The target is an FHA domain-containing protein from Pseudomonadota.

Target sequence: MALTDVQKADVDAPYIDGELIPVPAAAGELIPAGTIVCINADGLAVGGQVAPDLVYAGRAEERADNTGGGNGDIPVLVRRHKAFRWANDGTVTQAALGKRIFILDNRTLTNAAGIDDTTHSPSGVVVMLASDGVWTE

Starting minibinder: DYRKAMRRIREMYYFLKYYIYYKKKKKKKKDDDDDDDDKYIKIMIKSFIKYLENKLKKFKNEGYDEDAIKEIENMIEELKKLL

Predicted complex (target, then binder):
Amino acid sequence: MALTDVQKADVDAPYIDGELIPVPAAAGELIPAGTIVCINADGLAVGGQVAPDLVYAGRAEERADNTGGGNGDIPVLVRRHKAFRWANDGTVTQAALGKRIFILDNRTLTNAAGIDDTTHSPSGVVVMLASDGVWTE
Amino acid sequence: DYRKAMRRIREMYYFLKYYIYYKKKKKKKKDDDDDDDDKYIKIMIKSFIKYLENKLKKFKNEGYDEDAIKEIENMIEELKKLL
């Protein structure tokens, strides 16, 4: 397939430093420091959990306590672009390297048989499996 | 340490400014007003202003460096202009 004239041209795809971002917390959420943060369909931060259609966002830089608040009343500070270690539920093996597996709770990942994106949300990409846990980006 | 806190604050502040700038640039090209994007952007700004106001109160109560306090005050003022 030959490129069009537009596709042959260089483009200015700008970038920014987004390693720590503030994402508005969903109403009633409590997100402890160091835990998995996801973004729901409304663009609001929720904790890692068993649910479909959440987007893994990163690790909570500090505790965010929105348990009496409405949508967006405070932000979750999400640390990104790092390898973070999560707990292995016992089902994650070296076969998961380079893949996204699934979020089981706000600190635990799973690759158990029968789990897929219809019931669970994908994790970050597995970059290292060690005796201390599963490291993802 | 307030220096580490200020680095975090600056990083998030500039992320929000760049995010808003690129959203406006895209809308200017289409010249079409989308309420959903504007509502979400305002939620992001308001939530971060709340975070900055809480940090400002803490910095003032703990007697932190006046330059850091002024920097946070300026950030809040600039973000409010975008609402």
């Amino acid at each position: 397939m030959a490129l069009t004239d537009v596709q042959k041209a260089d483009v200015d795809a700008p970038y920014i430093d987004g390693e720590l971002i503030p994402v508005p917390a969903a109403a009633g959420e409590l997100i402890p420091a160091g835990t998995i943060v996801c973004i729901n369909a409304d663009g609001l931060a929720v904790g890692g959990q068993v649910a479909p259609d959440l987007v893994y966002a990163g690790r909570a830089e500090e505790r965010a306590d929105n348990t009496g608040g409405g949508n967006g009343d405070i932000p979750v500070l999400v640390r990104r672009h790092k390898a973070f270690r999560w707990a292995n539920d016992g089902t994650v093996t070296q076969a998961a390297l380079g893949k996204r597996i699934f979020i089981l709770d706000n600190r635990t990942l799973t690759n158990a048989a029968g789990i897929d994106d219809t019931t669970h949300s994908p994790s970050g990409v597995v970059v290292m499996l060690a005796s201390d846990g599963v490291w993802t980006e | 340490d307030y220096r580490k806190a200020m680095r975090r604050i600056r990083e998030m502040y500039y992320f929000l400014k760049y995010y808003i700038y690129y959203k406006k640039k895209k809308k200017k090209k289409k010249d079409d007003d989308d309420d959903d994007d504007d509502k979400y952007i305002k939620i992001m700004i308001k939530s971060f202003i709340k975070y900055l106001e809480n940090k400002l109160k803490k910095f003032k109560n703990e007697g932190y460096d006046e330059d850091a306090i002024k920097e946070i005050e300026n950030m809040i003022e600039e973000l409010k202009k975008l609402l």

The structures here are computed, and so is every effect on binding; nothing has been measured.

## K27->I

The likely effect of K27->I is that binding gets neither stronger nor weaker. Position 27 lies in the binder's first helix, and neither the lysine nor the isoleucine keeps up any contact with the target. On the second helix, binder S47 trades its packing against target I74 and P75 for a hydrogen bond to the I74 backbone. The starting design remains the parent, the design on which the next variant is built.

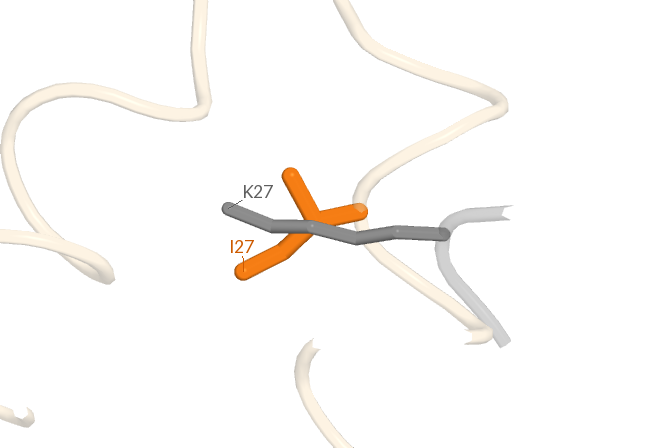
Binder mutation K27->I, with the old side chain in gray and the new one in orange; target residues, blue in the close-ups, are too distant to appear here. The close-ups each come from a single predicted structure, whose polar contacts are dashed; some don't hold up in repeat predictions, and the text doesn't count them.

## M12->D

Once M12->D is made, the binder is expected to grip the target far more loosely than the parent does. The methionine, on helix 1, rests against a hydrophobic patch formed by target L20, I21, P22 and L77. With aspartate there, the binder can no longer be placed reliably on the target. Presumably the carboxylate would have to shed its water against a surface that offers no compensating charge. The parent keeps M12.

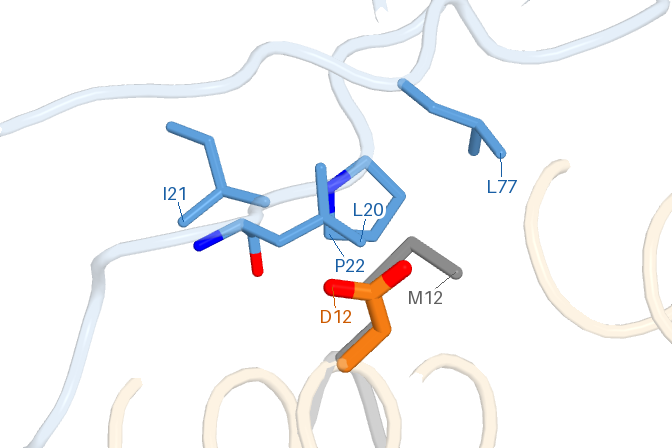
M12->D, with the variant laid onto the parent's pose beside target L20, I21, P22 and L77.

## I20->V

For the I20->V variant, predicted affinity is about level with the parent's. This helix 1 residue has no lasting contact with the target before or after losing a carbon. Elsewhere, binder F15 picks up target G18 and binder K50 forms a salt bridge with target D73, but these bring no evident benefit and the mutation is dropped.

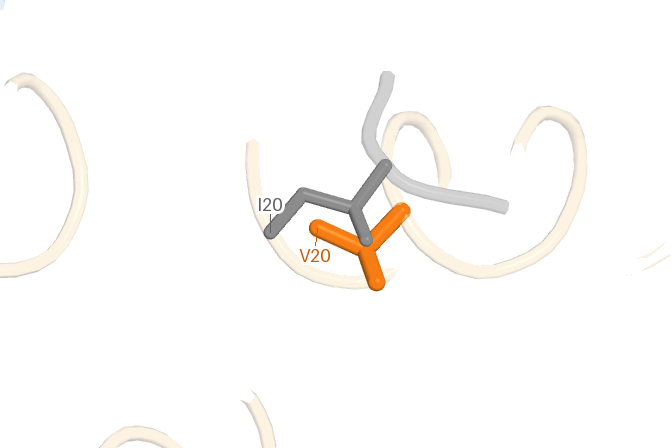
I20->V on the binder, with no target residue near enough to show.

## M12->V

M12->V is predicted to strengthen binding. Valine still sits against target L20, P22 and L77, giving up only the methionine's contact with I21. Around it, binder F15 gains packing against target G18, binder M44 against target P22 and binder Y51 against target E62. Binder R8 also escapes the like charge of target R79, although binder E11 loses a hydrogen bond to the target L20 backbone and binder S47 leaves target P24.

My reading is that a compact hydrophobic side chain covers the patch while letting both helices settle more comfortably. This variant becomes the parent.

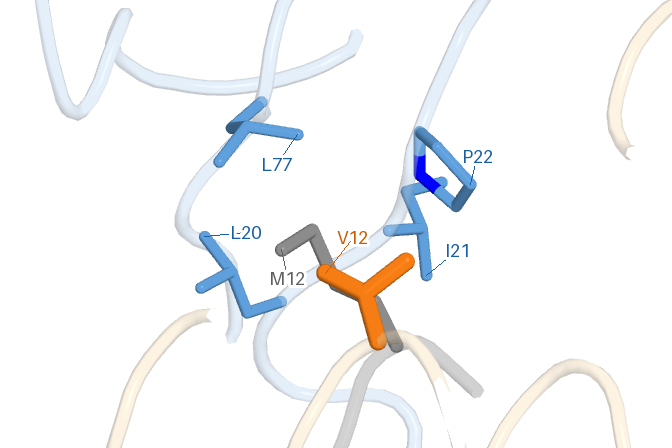
M12->V against target L20, I21, P22 and L77.

## I43->M

With I43->M, the modelled binder holds the target more tightly than the parent does. Isoleucine at this helix 2 position reaches only target P24, whereas methionine keeps P24 and extends to target L44 and G72. A longer, unbranched chain can probably follow this surface further than a beta-branched one. On helix 1, binder R8 adds packing against target E62, and binder Y22 against target I16. The new parent carries both V12 and M43.

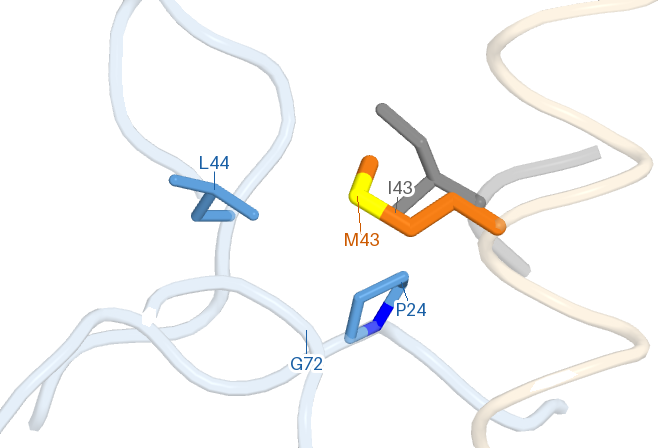
I43->M with target P24, L44 and G72.

## Y51->R

The Y51->R variant shows a large loss of predicted affinity. The tyrosine, on helix 2, hydrogen-bonds to target E62 and lies against E62, P75 and L77. Arginine makes a salt bridge with E62, but of that packing it retains only P75. Binder R8 also loses its packing against target E62, and a new salt bridge from binder K50 to target D73 does not rescue the variant. The ring's cover of the nonpolar surface seems to be worth more than an exposed ion pair, so Y51 stays.

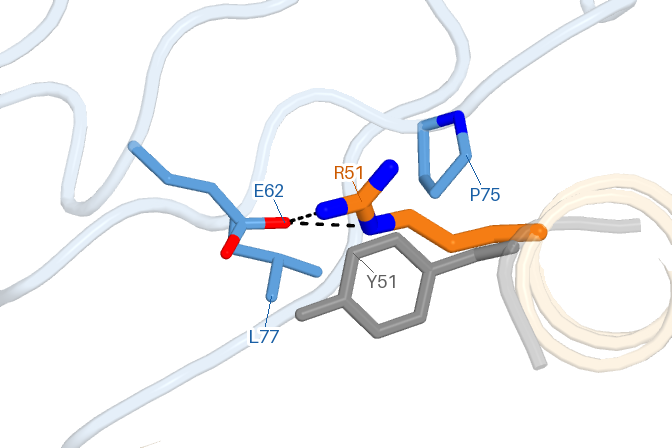
Y51->R with target E62, P75 and L77.

## M43->N + F48->Y + K50->H

The expected effect of M43->N + F48->Y + K50->H is much weaker binding. All three lie on helix 2. Asparagine only grazes target P24, where methionine spans P24, L44 and G72. The new tyrosine meets target L77 as the phenylalanine does, and the histidine replaces the lysine's glancing contact with target D73 and I74 by a hydrogen bond to the D73 backbone.

Other contacts go too: binder V12 leaves target L77, binder Y40 leaves target P24, and binder R8 loses its salt bridge to target E61. I suspect the missing methionine, but this variant cannot separate the three mutations. None is kept.

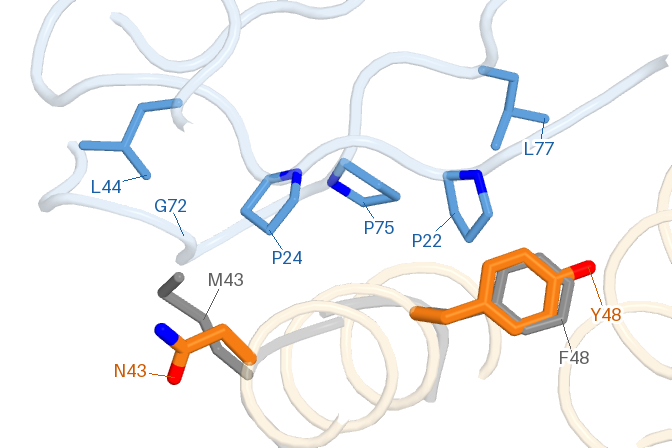
F48->Y and M43->N among target P22, P24, L44, G72, P75 and L77.

## K39->A

After K39->A, the binder is predicted to grip about as tightly as the parent. Neither side chain at this helix 2 position engages the target in any sustained way, so removing the charge has little to disturb. Binder F48 slips off target L77 at no apparent cost. The parent is unchanged.

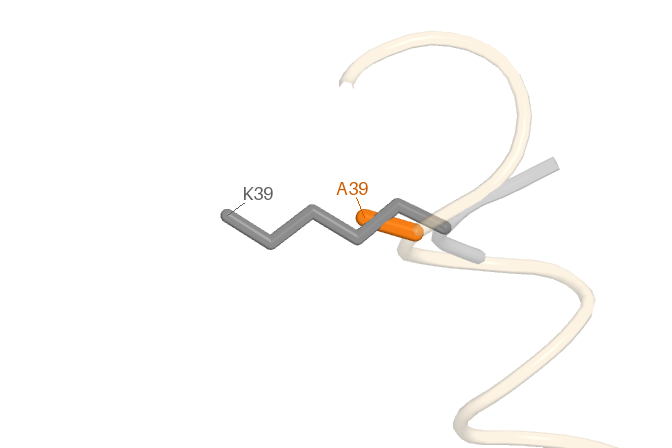
K39->A on the binder, with no target residue within drawing range.

## K4->R

The K4->R variant comes out roughly even in computed affinity. It swaps one positive side chain for another near the start of helix 1, and neither finds a steady partner on the target. The contact between binder F48 and target L77 again disappears, which suggests that it is marginal. K4 is retained.

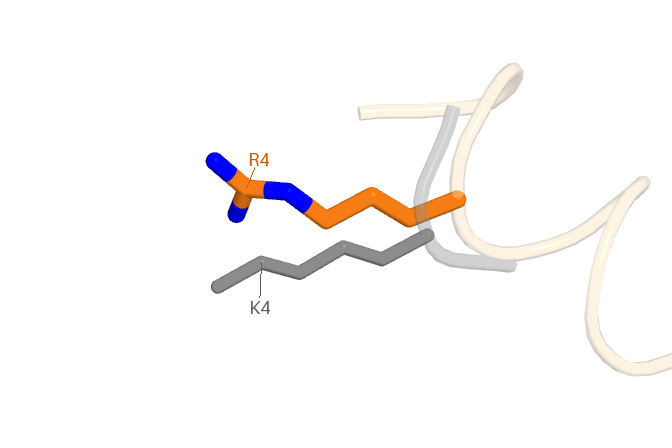
K4->R on the binder, too far from the target for any of its residues to be drawn.

## V12->I

V12->I is predicted to make binding weaker. Isoleucine touches the same target residues as valine, L20, P22 and L77, so its own contacts do not explain the loss. Further off, packing is lost between binder R8 and target E62, binder M43 and target G72, and binder F48 and target L77, while binder K50 gains a salt bridge to target D73. The extra carbon may nudge the helices out of their best seating. The parent keeps valine.

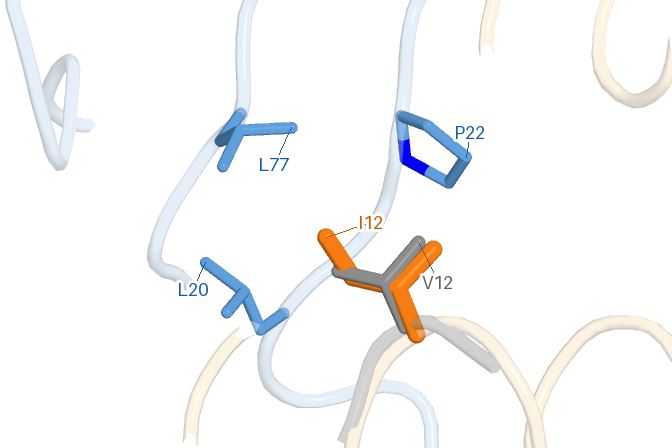
V12->I against target L20, P22 and L77.

## V12->Y

Once V12->Y is made, the predicted grip is far looser than the parent's. Valine fits against target L20, P22 and L77, but with tyrosine no trustworthy arrangement of the complex emerges. The ring is probably too large for the space. Taken with methionine, aspartate and isoleucine, this points to a site that needs a side chain both small and nonpolar. V12 stays.

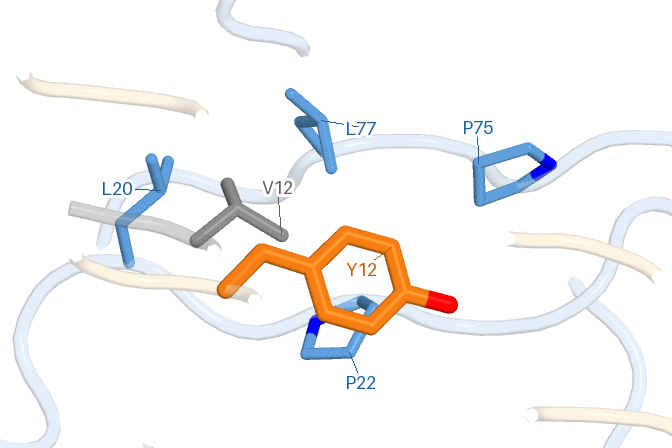
V12->Y with target L20, P22, P75 and L77.

## S47->V + F48->R + Y51->M

For S47->V + F48->R + Y51->M, predicted affinity falls steeply. In the parent, these helix 2 residues together cover target I74, P75 and L77, and the tyrosine hydrogen-bonds to target E62. The variant has no dependable binding mode from which to read new contacts. A charge beside target L77, the loss of two aromatic rings and a bulkier residue at binder position 47 could each contribute. All three mutations are discarded.

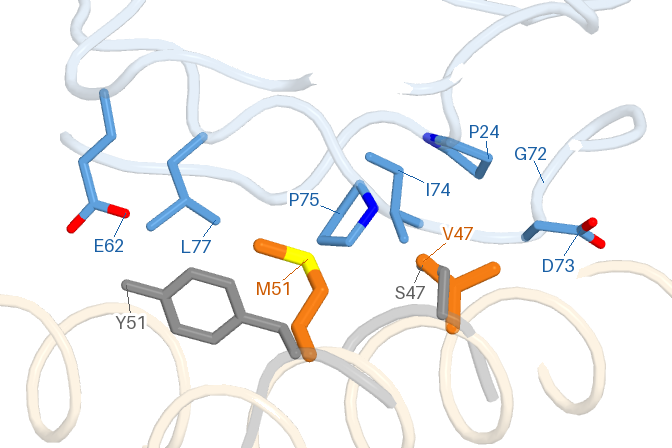
Y51->M and S47->V, with the variant superposed on the parent's pose beside target P24, E62, G72, D73, I74, P75 and L77.

## R8->S + E11->D + F15->I

The modelled effect of R8->S + E11->D + F15->I is that binding gets much weaker. All three mutations shrink side chains on helix 1. In the parent, R8 forms salt bridges with target E61 and E62, E11 pairs with target R79, and both lean on target L20. Serine merely brushes the surface, and aspartate, though still negative, holds no stable contact.

Isoleucine keeps the phenylalanine's contacts with target I16 and I21 but misses G18 and P22, and binder Y22 comes away from target P14 and I16. Reach appears to matter along this helix, although the loss cannot be assigned to any one mutation. The parent stands.

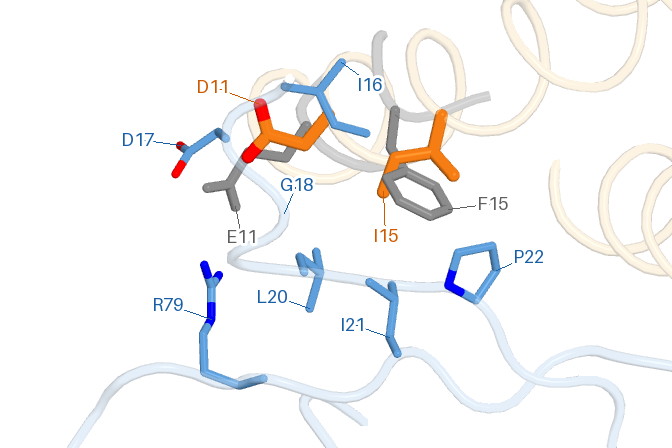
F15->I and E11->D with target I16, D17, G18, L20, I21, P22 and R79.

## Y18->N + K24->R + K27->I

With Y18->N + K24->R + K27->I, the binder is expected to hold on more tightly than the parent does. Of these helix 1 positions, only 18 has steady contact with the target, and asparagine rests against target I16 as tyrosine does. Elsewhere there are only losses: binder R8 gives up its salt bridge to target E61 and its packing against E62, and binder L16 leaves target P22.

The contacts therefore do not explain the gain. K27->I made little difference alone in the starting design, and the other two are never tested separately, so the credit belongs to the set. All three pass into the new parent.

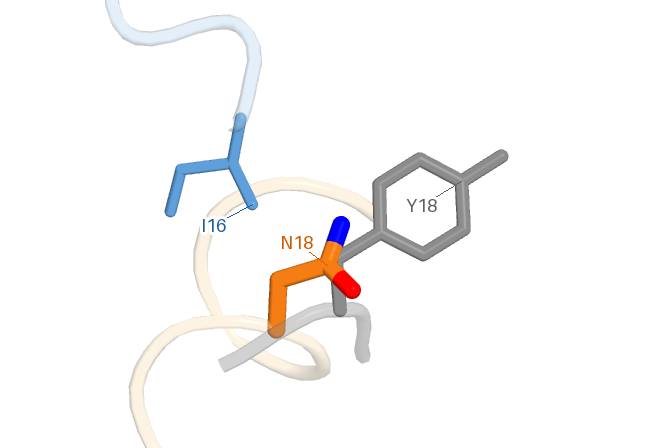
Y18->N beside target I16.

## K50->N

The K50->N variant is on a par with the parent in predicted affinity. The lysine, on helix 2, only skims target D73 and I74, while asparagine hydrogen-bonds to the D73 backbone. Binder S47 exchanges its packing against target I74 for a hydrogen bond to the target G72 backbone, and binder R8 regains its salt bridge to target E61. Such polar contacts may do little more than replace bonds to water. The mutation is not carried forward.

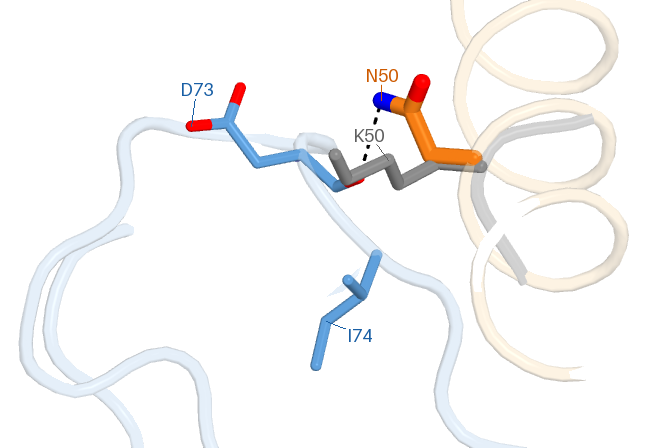
K50->N beside target D73 and I74.

## Y51->K

Y51->K is expected to weaken binding. Lysine still lies along target P75 and L77, and a salt bridge replaces the tyrosine's hydrogen bond and packing with target E62. Binder K55, however, loses its own salt bridge to E62, while binder R8 recovers one to target E61. As with arginine, a flexible cation seems a poor substitute for the ring, perhaps partly because E62 already has positive partners. Y51 is kept.

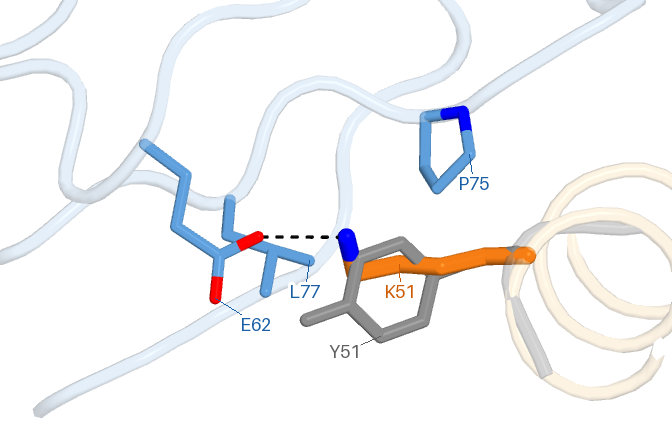
Y51->K with target E62, P75 and L77.

## The final design

The best design carries M12->V + Y18->N + K24->R + K27->I + I43->M. It is predicted to bind far better than the starting design, and its interface is modelled with confidence.

Final sequence: DYRKAMRRIREVYYFLKNYIYYKRKKIKKKDDDDDDDDKYIKMMIKSFIKYLENKLKKFKNEGYDEDAIKEIENMIEELKKLL

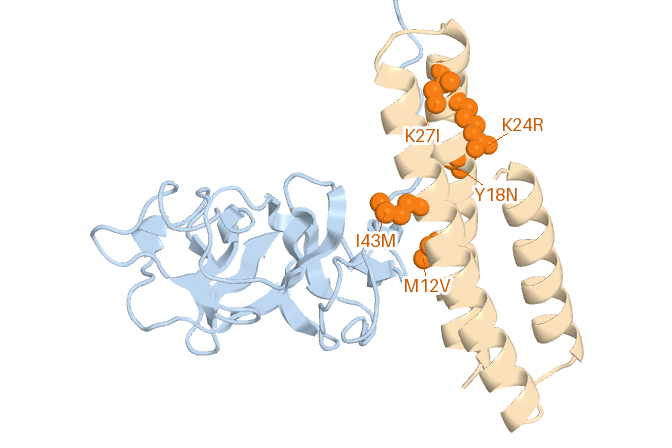
The final complex, with the target in pale blue, the binder in pale orange and the side chains that differ from the start as orange spheres.

## What this target wants

The predictions favor two helices covering the target's nonpolar surface at I16, L20, I21, P22, P24, P75 and L77, with side chains sized to each spot. Binder position 12 does best with valine, which is small and hydrophobic, against target L20, P22 and L77. Position 43 benefits from the length of methionine, which spans target P24, L44 and G72. Position 51 favors tyrosine, which combines packing against target P75 and L77 with a hydrogen bond to E62.

Binder F15 spreads its ring over target I16, G18, I21 and P22, while binder R8 and E11 provide long, charged side chains for target E62 and R79. These three are worth keeping, though they are tested only as a group. Binder Y40 and M44 against target P24, and binder K55 paired with target E62, also belong to the modelled interface but are never varied.

The predictions argue against a negative charge or added bulk at binder position 12, a cation in place of Y51, and combinations that strip away the long or aromatic contact residues. Single mutations away from the interface make little difference, and an extra polar contact with target D73 is not predicted to make up for poorer packing.